A minibinder for a SnoaL-like domain-containing protein from Bacteroidota

The binder covers a surface where a target helix lies beside several strands, bringing aromatic and aliphatic side chains together with charged and polar ones. The target is a SnoaL-like domain-containing protein from Bacteroidota, and the binder has 68 residues. All structures and binding effects here are computed, not measured.

Target sequence: MNITDIATAFSNGAFAATYPYLSDQVVWIVVGEKTYAGKTAVTKQCEQVQIYFESVQTDFKTIQIITEAHKVVISGTAAFSKEGQLISFISACDIYEFNARQQLEKITSYCIPEKGI

Starting binder: KVSIKDVLLPYLIFFPGRSRKEIYESLKEKFGDEPIKEFLKENGSEKDLEDLSTEELEKIVKKAEKNQ

Computed backbone of the complex, before any changes:
Amino acid sequence: MNITDIATAFSNGAFAATYPYLSDQVVWIVVGEKTYAGKTAVTKQCEQVQIYFESVQTDFKTIQIITEAHKVVISGTAAFSKEGQLISFISACDIYEFNARQQLEKITSYCIPEKGI
Amino acid sequence: KVSIKDVLLPYLIFFPGRSRKEIYESLKEKFGDEPIKEFLKENGSEKDLEDLSTEELEKIVKKAEKNQ
Repeated sequence: MNITDIATAFSNGAFAATYPYLSDQVVWIVVGEKTYAGKTAVTKQCEQVQIYFESVQTDFKTIQIITEAHKVVISGTAAFSKEGQLISFISACDIYEFNARQQLEKITSYCIPEKGI
Repeated sequence: KVSIKDVLLPYLIFFPGRSRKEIYESLKEKFGDEPIKEFLKENGSEKDLEDLSTEELEKIVKKAEKNQ
């Protein structure tokens, strides 16, 4: 997987595919909410998010992907529904920074709830 | 039908830094005050939503899922 593929997998909730590419020192900053520092903390949060995704209907849409040097920026939306009713709708912009070994070192997520919340 | 539990869970997972006051006001607008109090009481809390820690709220939501 190239860095664009790794970032896209993470943004779309395919977290397990990204685990081999996480730096041991990876940091995931959800701006204004929480920071997950280290591979163990990041993967633990990914597993909690994955459990949630499996409990609802998910509809992920990618709006824009920008790749420049060792950075990938992905903007998009996530809609979560249960029994045909919208629970929440989140607009997000995720910034992925890779080290020289093409391992994911930093994830910065800007998340905005727009509907259902 | 979207329940109080269904609205709370995304807050805990994606927005853990949100104040309990913000969460309460969003829930109150959608469900009203009495259903929120009843939900908390039915799932083991006599505290108001604004007084709950993240861990306490997580336990309440998990208990509500088990009771479905």

The binder meets the target mainly through its first helix and the loops on either side. Each round makes replacements in the current lead, initially the starting binder, and is compared with it.

Up, down or flat: where does predicted binding go after F14N?

Result: Down, sharply. Phe14, in the binder's first helix, rests against the target's Val49, Tyr52, Phe53, Phe80 and Ile90. With asparagine, no reliable bound arrangement emerges. A small polar amide is probably a poor filler for this hydrophobic pocket.

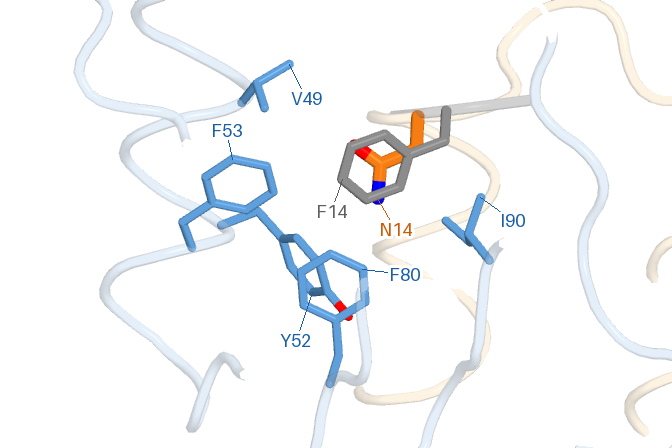
F14N near target Val49, Tyr52, Phe53, Phe80 and Ile90, with the old side chain gray, the new one orange and target residues blue. Throughout, dashed lines are the polar contacts of just the one model drawn; the text counts only contacts that most of the models share.

Is F15L+S26D a predicted help, a hindrance or neither?

Result: A help, and it becomes the current lead. In the loop after the first helix, Leu15 keeps phenylalanine's contacts with target Glu33 and Pro113 but gives up Ile90 and Cys111. Binder Arg18 gains a hydrogen bond to the target's Cys111 backbone, perhaps because leucine leaves it room, while the first helix sheds a few contacts. Position 26, in the second helix, has no lasting target contact before or after, but the two replacements' effects cannot be separated.

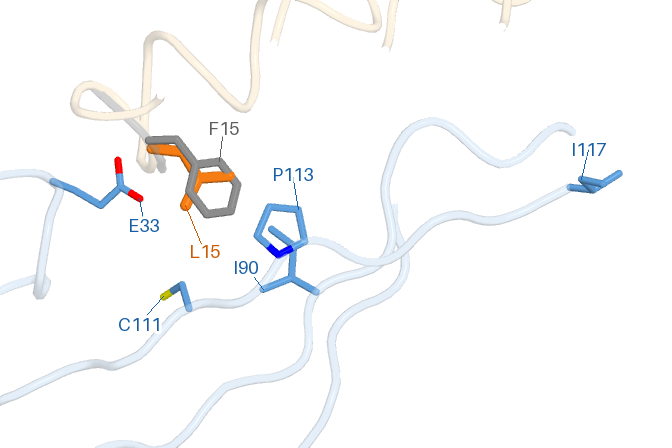
F15L with target Glu33, Ile90, Cys111, Pro113 and Ile117.

How does K30R alter the modelled interaction?

Result: It strengthens it, and K30R joins the lead. Lys30 in the binder's second helix only grazes target Ile87, whereas arginine hydrogen-bonds to that residue's backbone. Binder Asp6 and Pro10 also settle against Ile87, and Pro10 against target Ser88. Arginine's longer reach and extra donors plausibly secure this strand.

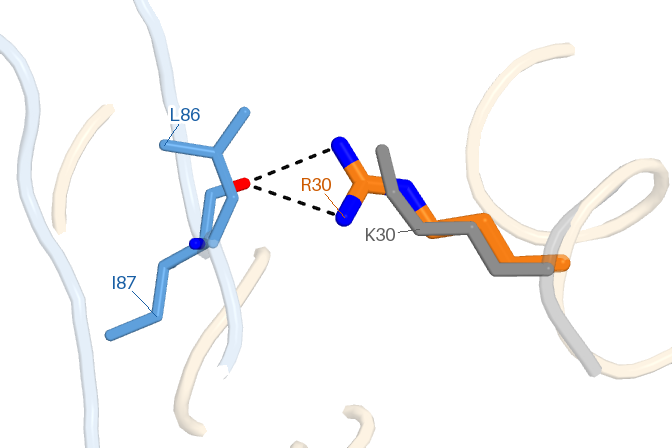
K30R with target Leu86 and Ile87.

Is predicted binding worse or better with K1S+F14L?

Result: Better, and both are carried forward. Lys1 merely brushes target Lys82, Glu83 and Gln85, while Ser1 makes a backbone hydrogen bond to Glu83. Leu14 loses target Ile90 but still meets Val49, Tyr52, Phe53 and Phe80, so the pocket apparently does not require an aromatic ring. Either replacement could supply the gain.

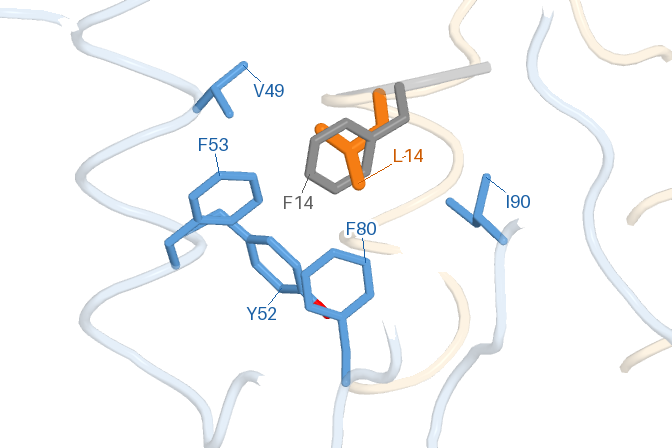
F14L with target Val49, Tyr52, Phe53, Phe80 and Ile90.

Is P10L+L15Y bad news for predicted binding?

Result: Yes, binding suffers, and the lead stands. In the first helix, Leu10 keeps proline's contacts with target Tyr52 and Ser88 but loses Ile87. Tyr15 adds target Ile90, yet binder Arg18 loses hydrogen bonds to target Glu33 and Cys111, and binder Leu14 leaves Phe53. The ring may crowd the loop, though Leu10 could also be responsible.

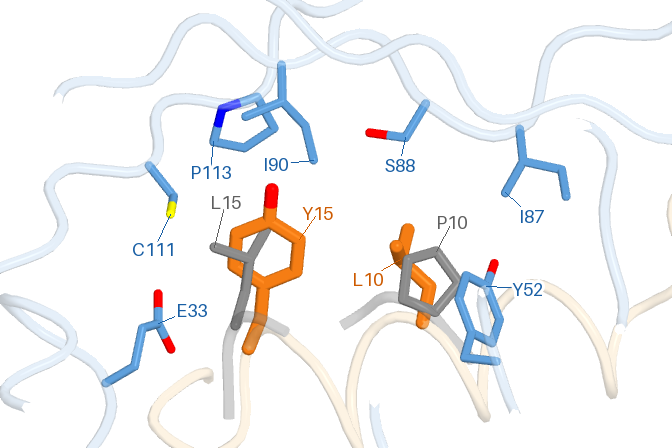
L15Y+P10L with target Glu33, Tyr52, Ile87, Ser88, Ile90, Cys111 and Pro113.

Going by the prediction, would you keep L14Y or drop it?

Result: Drop it; binding falls steeply. Tyrosine reaches target Ile90 and hydrogen-bonds to Ser88 but loses Val49 and Phe53, and binder Pro10 parts from target Ile87 and Ser88. Since phenylalanine fits here, the likely trouble is the hydroxyl, whose need for a partner may draw the ring out of place.

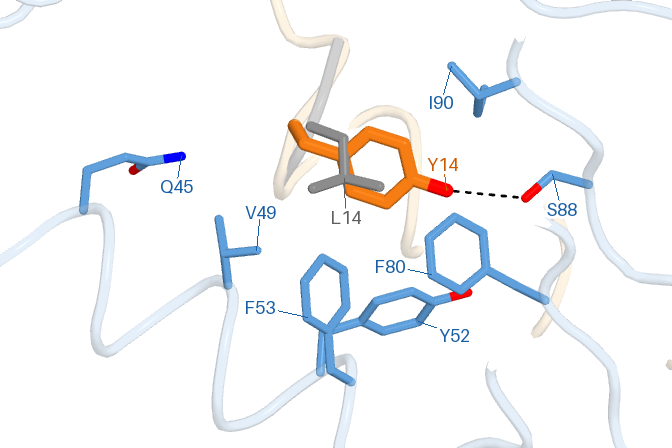
L14Y with target Gln45, Val49, Tyr52, Phe53, Phe80, Ser88 and Ile90.

Does V7A+P10V send predicted binding up, down or nowhere?

Result: Far down. Position 7 in the first helix only skims target Ile87 with either side chain. Val10 loses Ile87, as Leu10 does, and binder Arg18 loses its bond to target Cys111. Proline may seat this helix particularly well, but these modest changes do not fully explain so large a fall.

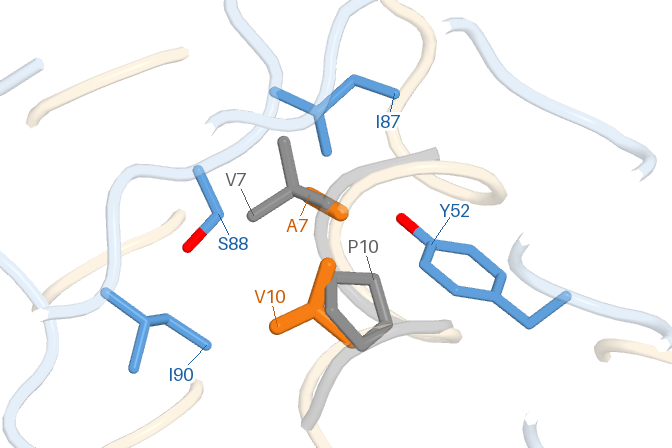
P10V+V7A with target Tyr52, Ile87, Ser88 and Ile90.

What is the computed verdict on S1R+R18W: help, hindrance or neither?

Result: A serious hindrance. Arg1 preserves the backbone bond to target Glu83. Trp18 retains a backbone bond to target Glu33 and contact with Pro113, but forfeits arginine's salt bridge to Glu33 and hydrogen bond to Cys111. Binder Leu14 also loses target Tyr52. Removing the charge at 18 is the likelier cause, though it is not tested alone.

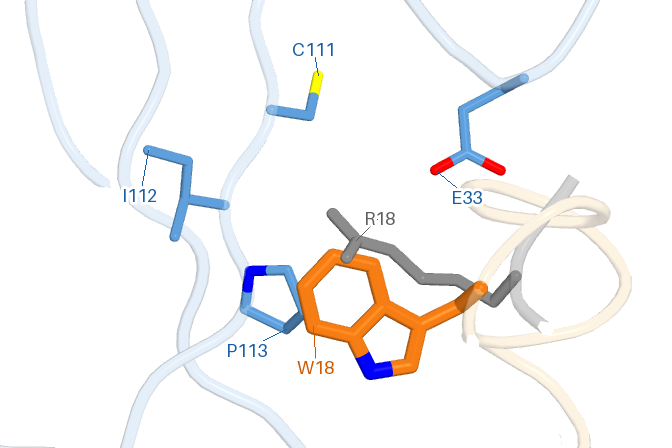
R18W with target Glu33, Cys111, Ile112 and Pro113.

What does I13M+L14M do to the modelled interaction?

Result: It greatly diminishes it, leaving no dependable pose. In the lead, Ile13 lies against target Val49 and Tyr52 and bonds through its backbone to Gln45, while Leu14 fills the adjoining pocket. Methionine is hydrophobic too, so two flexible, unbranched chains may simply supply the wrong shape.

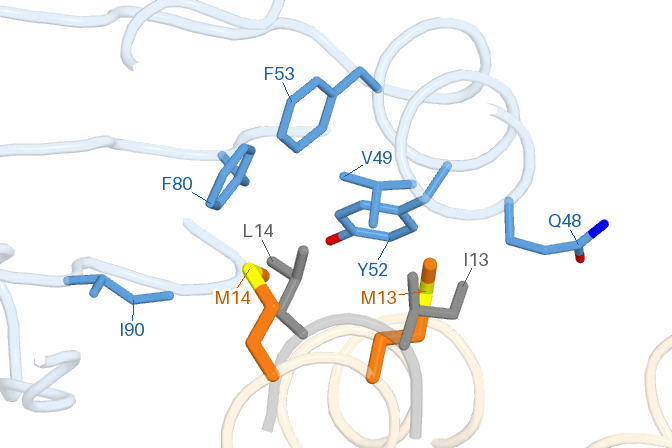
L14M+I13M with target Gln48, Val49, Tyr52, Phe53, Phe80 and Ile90.

Should we expect worse or better binding with L15E+E22R?

Result: Much worse. Glu15 loses target Pro113 and scarcely reaches Glu33, whose negative charge probably repels it. Arg22 in the second helix bonds to the target's Pro113 backbone, where Glu22 has no steady partner, but binder Arg18 loses its bond to Cys111. The new contacts do not rescue the pair.

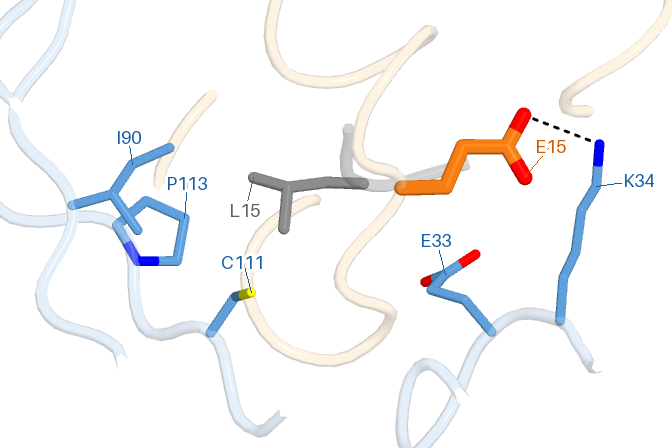
L15E with target Glu33, Lys34, Ile90, Cys111 and Pro113.

Honestly, does S1N+L9Q spell trouble for predicted binding?

Result: No, it is roughly neutral, and the lead is unchanged. Asn1 keeps the backbone bond to target Glu83 and adds a hydrogen bond to Gln85. In the first helix, Gln9 leans on target Tyr52 as leucine does. Both positions seem to tolerate polar side chains, although a gain at one could mask a loss at the other.

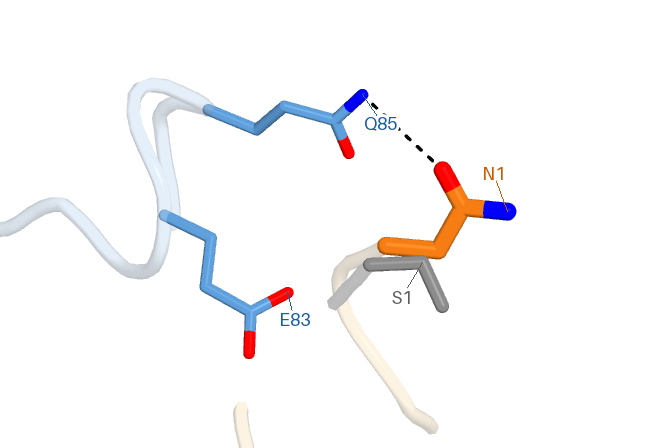
S1N with target Glu83 and Gln85.

On the computed evidence, is D6V+G17A one to keep or drop?

Result: Drop it; binding deteriorates badly and no trustworthy pose is found. Valine cannot make the salt bridge between binder Asp6 and target Lys82. Gly17 bonds through its backbone to target Glu33, and alanine might strain that loop. Either could account for the loss.

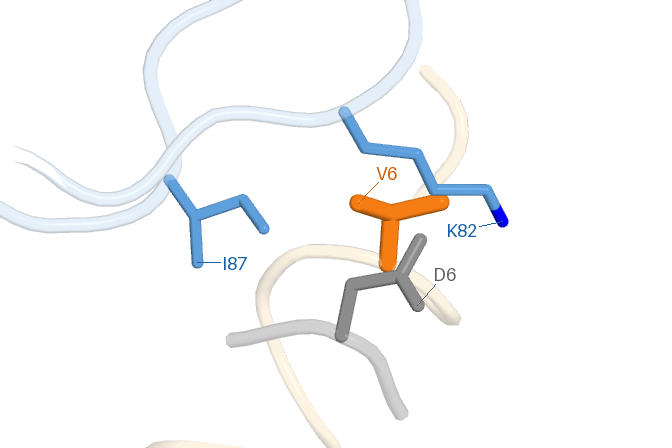
D6V with target Lys82 and Ile87, the variant laid onto the earlier design's pose.

Up, down or flat for modelled binding after S1P?

Result: Down, by a wide margin. Pro1 makes no stable target contact, the bond to target Glu83 disappears and the binder shifts. Its Asp6 stops packing against target Lys82, Pro16 leaves Glu33 and Arg18 loses Cys111. Lysine, serine, arginine and asparagine all reach Glu83 to some degree, so proline's constrained backbone is the probable difficulty.

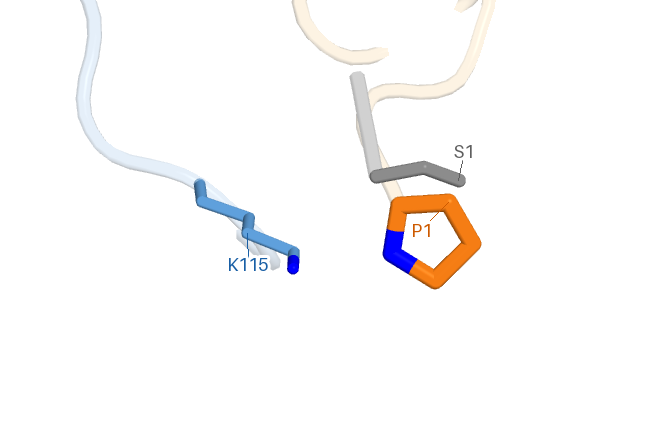
S1P with target Lys115, the old binder laid onto the new pose.

Would D6N+L14I be expected to help, hinder or do neither?

Result: It hinders greatly, and the binder finds no convincing placement. Asparagine removes the charge that pairs with target Lys82. Isoleucine branches closer to the backbone than leucine and may fit the hydrophobic pocket poorly. Both look conservative, and neither can be singled out.

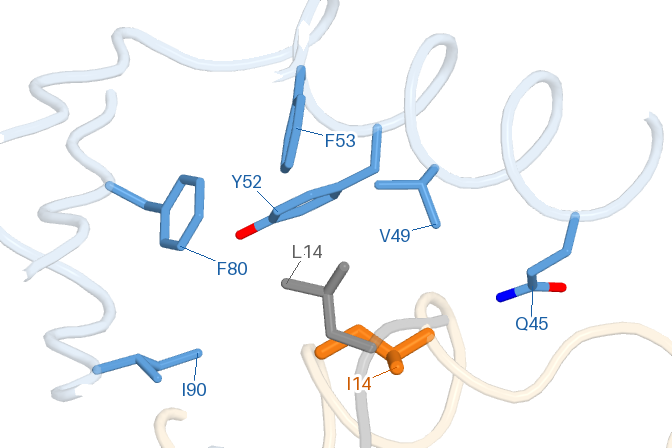
L14I with target Gln45, Val49, Tyr52, Phe53, Phe80 and Ile90.

How is the interaction predicted to change with Q68W?

Result: It weakens drastically. The binder's last residue goes from lightly touching target Lys82 to having no lasting contact. The pose moves, separating binder Leu14 from target Phe53 and binder Arg18 from Cys111. The local contacts do not explain why this peripheral replacement matters so much.

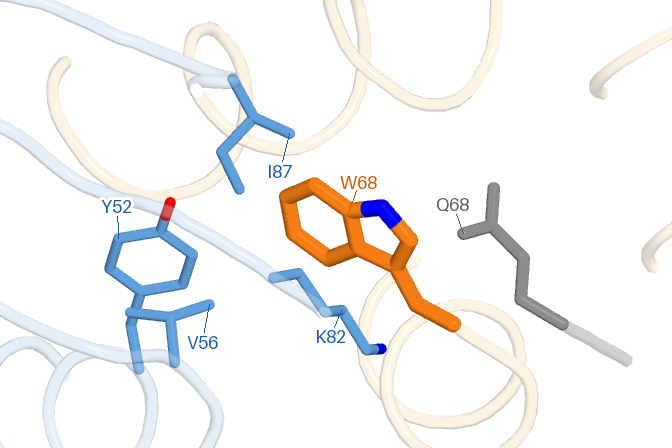
Q68W with target Tyr52, Val56, Lys82 and Ile87, the old binder laid onto the new pose.

Does computed binding come out worse or better with L15K?

Result: Far worse. Lysine still touches target Glu33 but forms no salt bridge and loses Pro113. Binder Pro16 leaves Glu33, and Arg18 loses hydrogen bonds to Glu33 and Cys111. Together with the glutamate variant, this suggests that charge of either sign at 15 unsettles the loop.

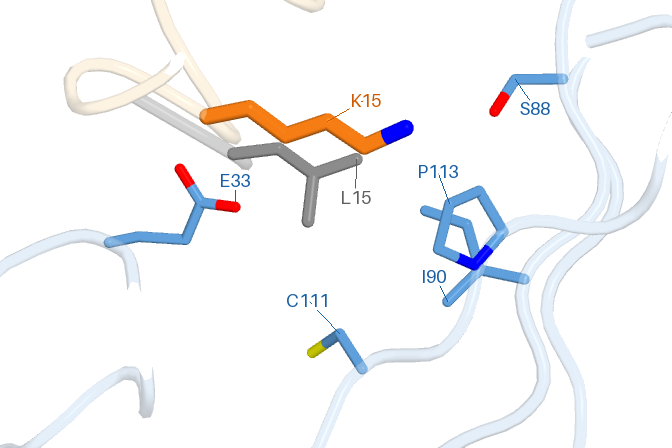
L15K with target Glu33, Ser88, Ile90, Cys111 and Pro113.

The best design overall is the lead from round four, carrying K1S+F14L+F15L+S26D+K30R. Its interface is modelled with confidence, and it is predicted to bind far better than the starting binder.

Final binder: SVSIKDVLLPYLILLPGRSRKEIYEDLKERFGDEPIKEFLKENGSEKDLEDLSTEELEKIVKKAEKNQ

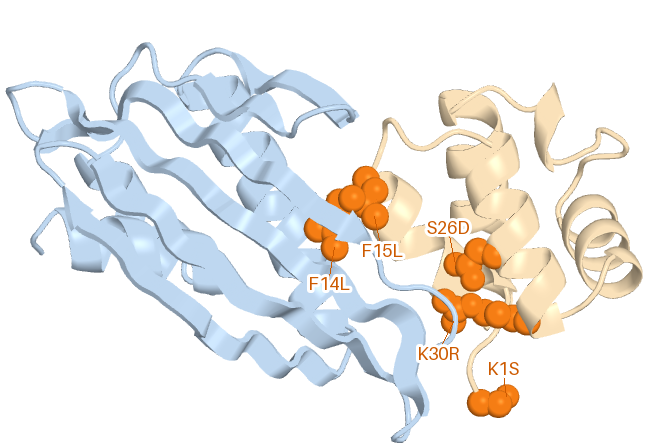
The whole final complex, with the target pale blue, the binder pale orange and side chains that differ from the start as orange spheres.

The predictions favor a nonpolar center, with binder Ile13 and Leu14 against the target's Val49 and Tyr52, Leu14 also reaching Phe53 and Phe80, and Pro10 alongside. Phenylalanine also serves at 14, while asparagine and tyrosine fare badly. In the following loop they favor a compact hydrophobic side chain at 15 beside target Pro113, and Arg18 pairing with target Glu33 and the Cys111 backbone. At the other edge, they favor binder Arg30 bonding to the target's Ile87 backbone, Asp6 facing Lys82, and a first residue able to bond to Glu83.

Support for Asp6, Pro10, Ile13, Gly17 and Arg18 rests on their contacts and on paired replacements, so it is less direct. The predictions argue against polar groups at 14, charge at 15, proline at 1 and tryptophan at 68, and against gaining a new contact at the cost of those already holding the pocket and loop.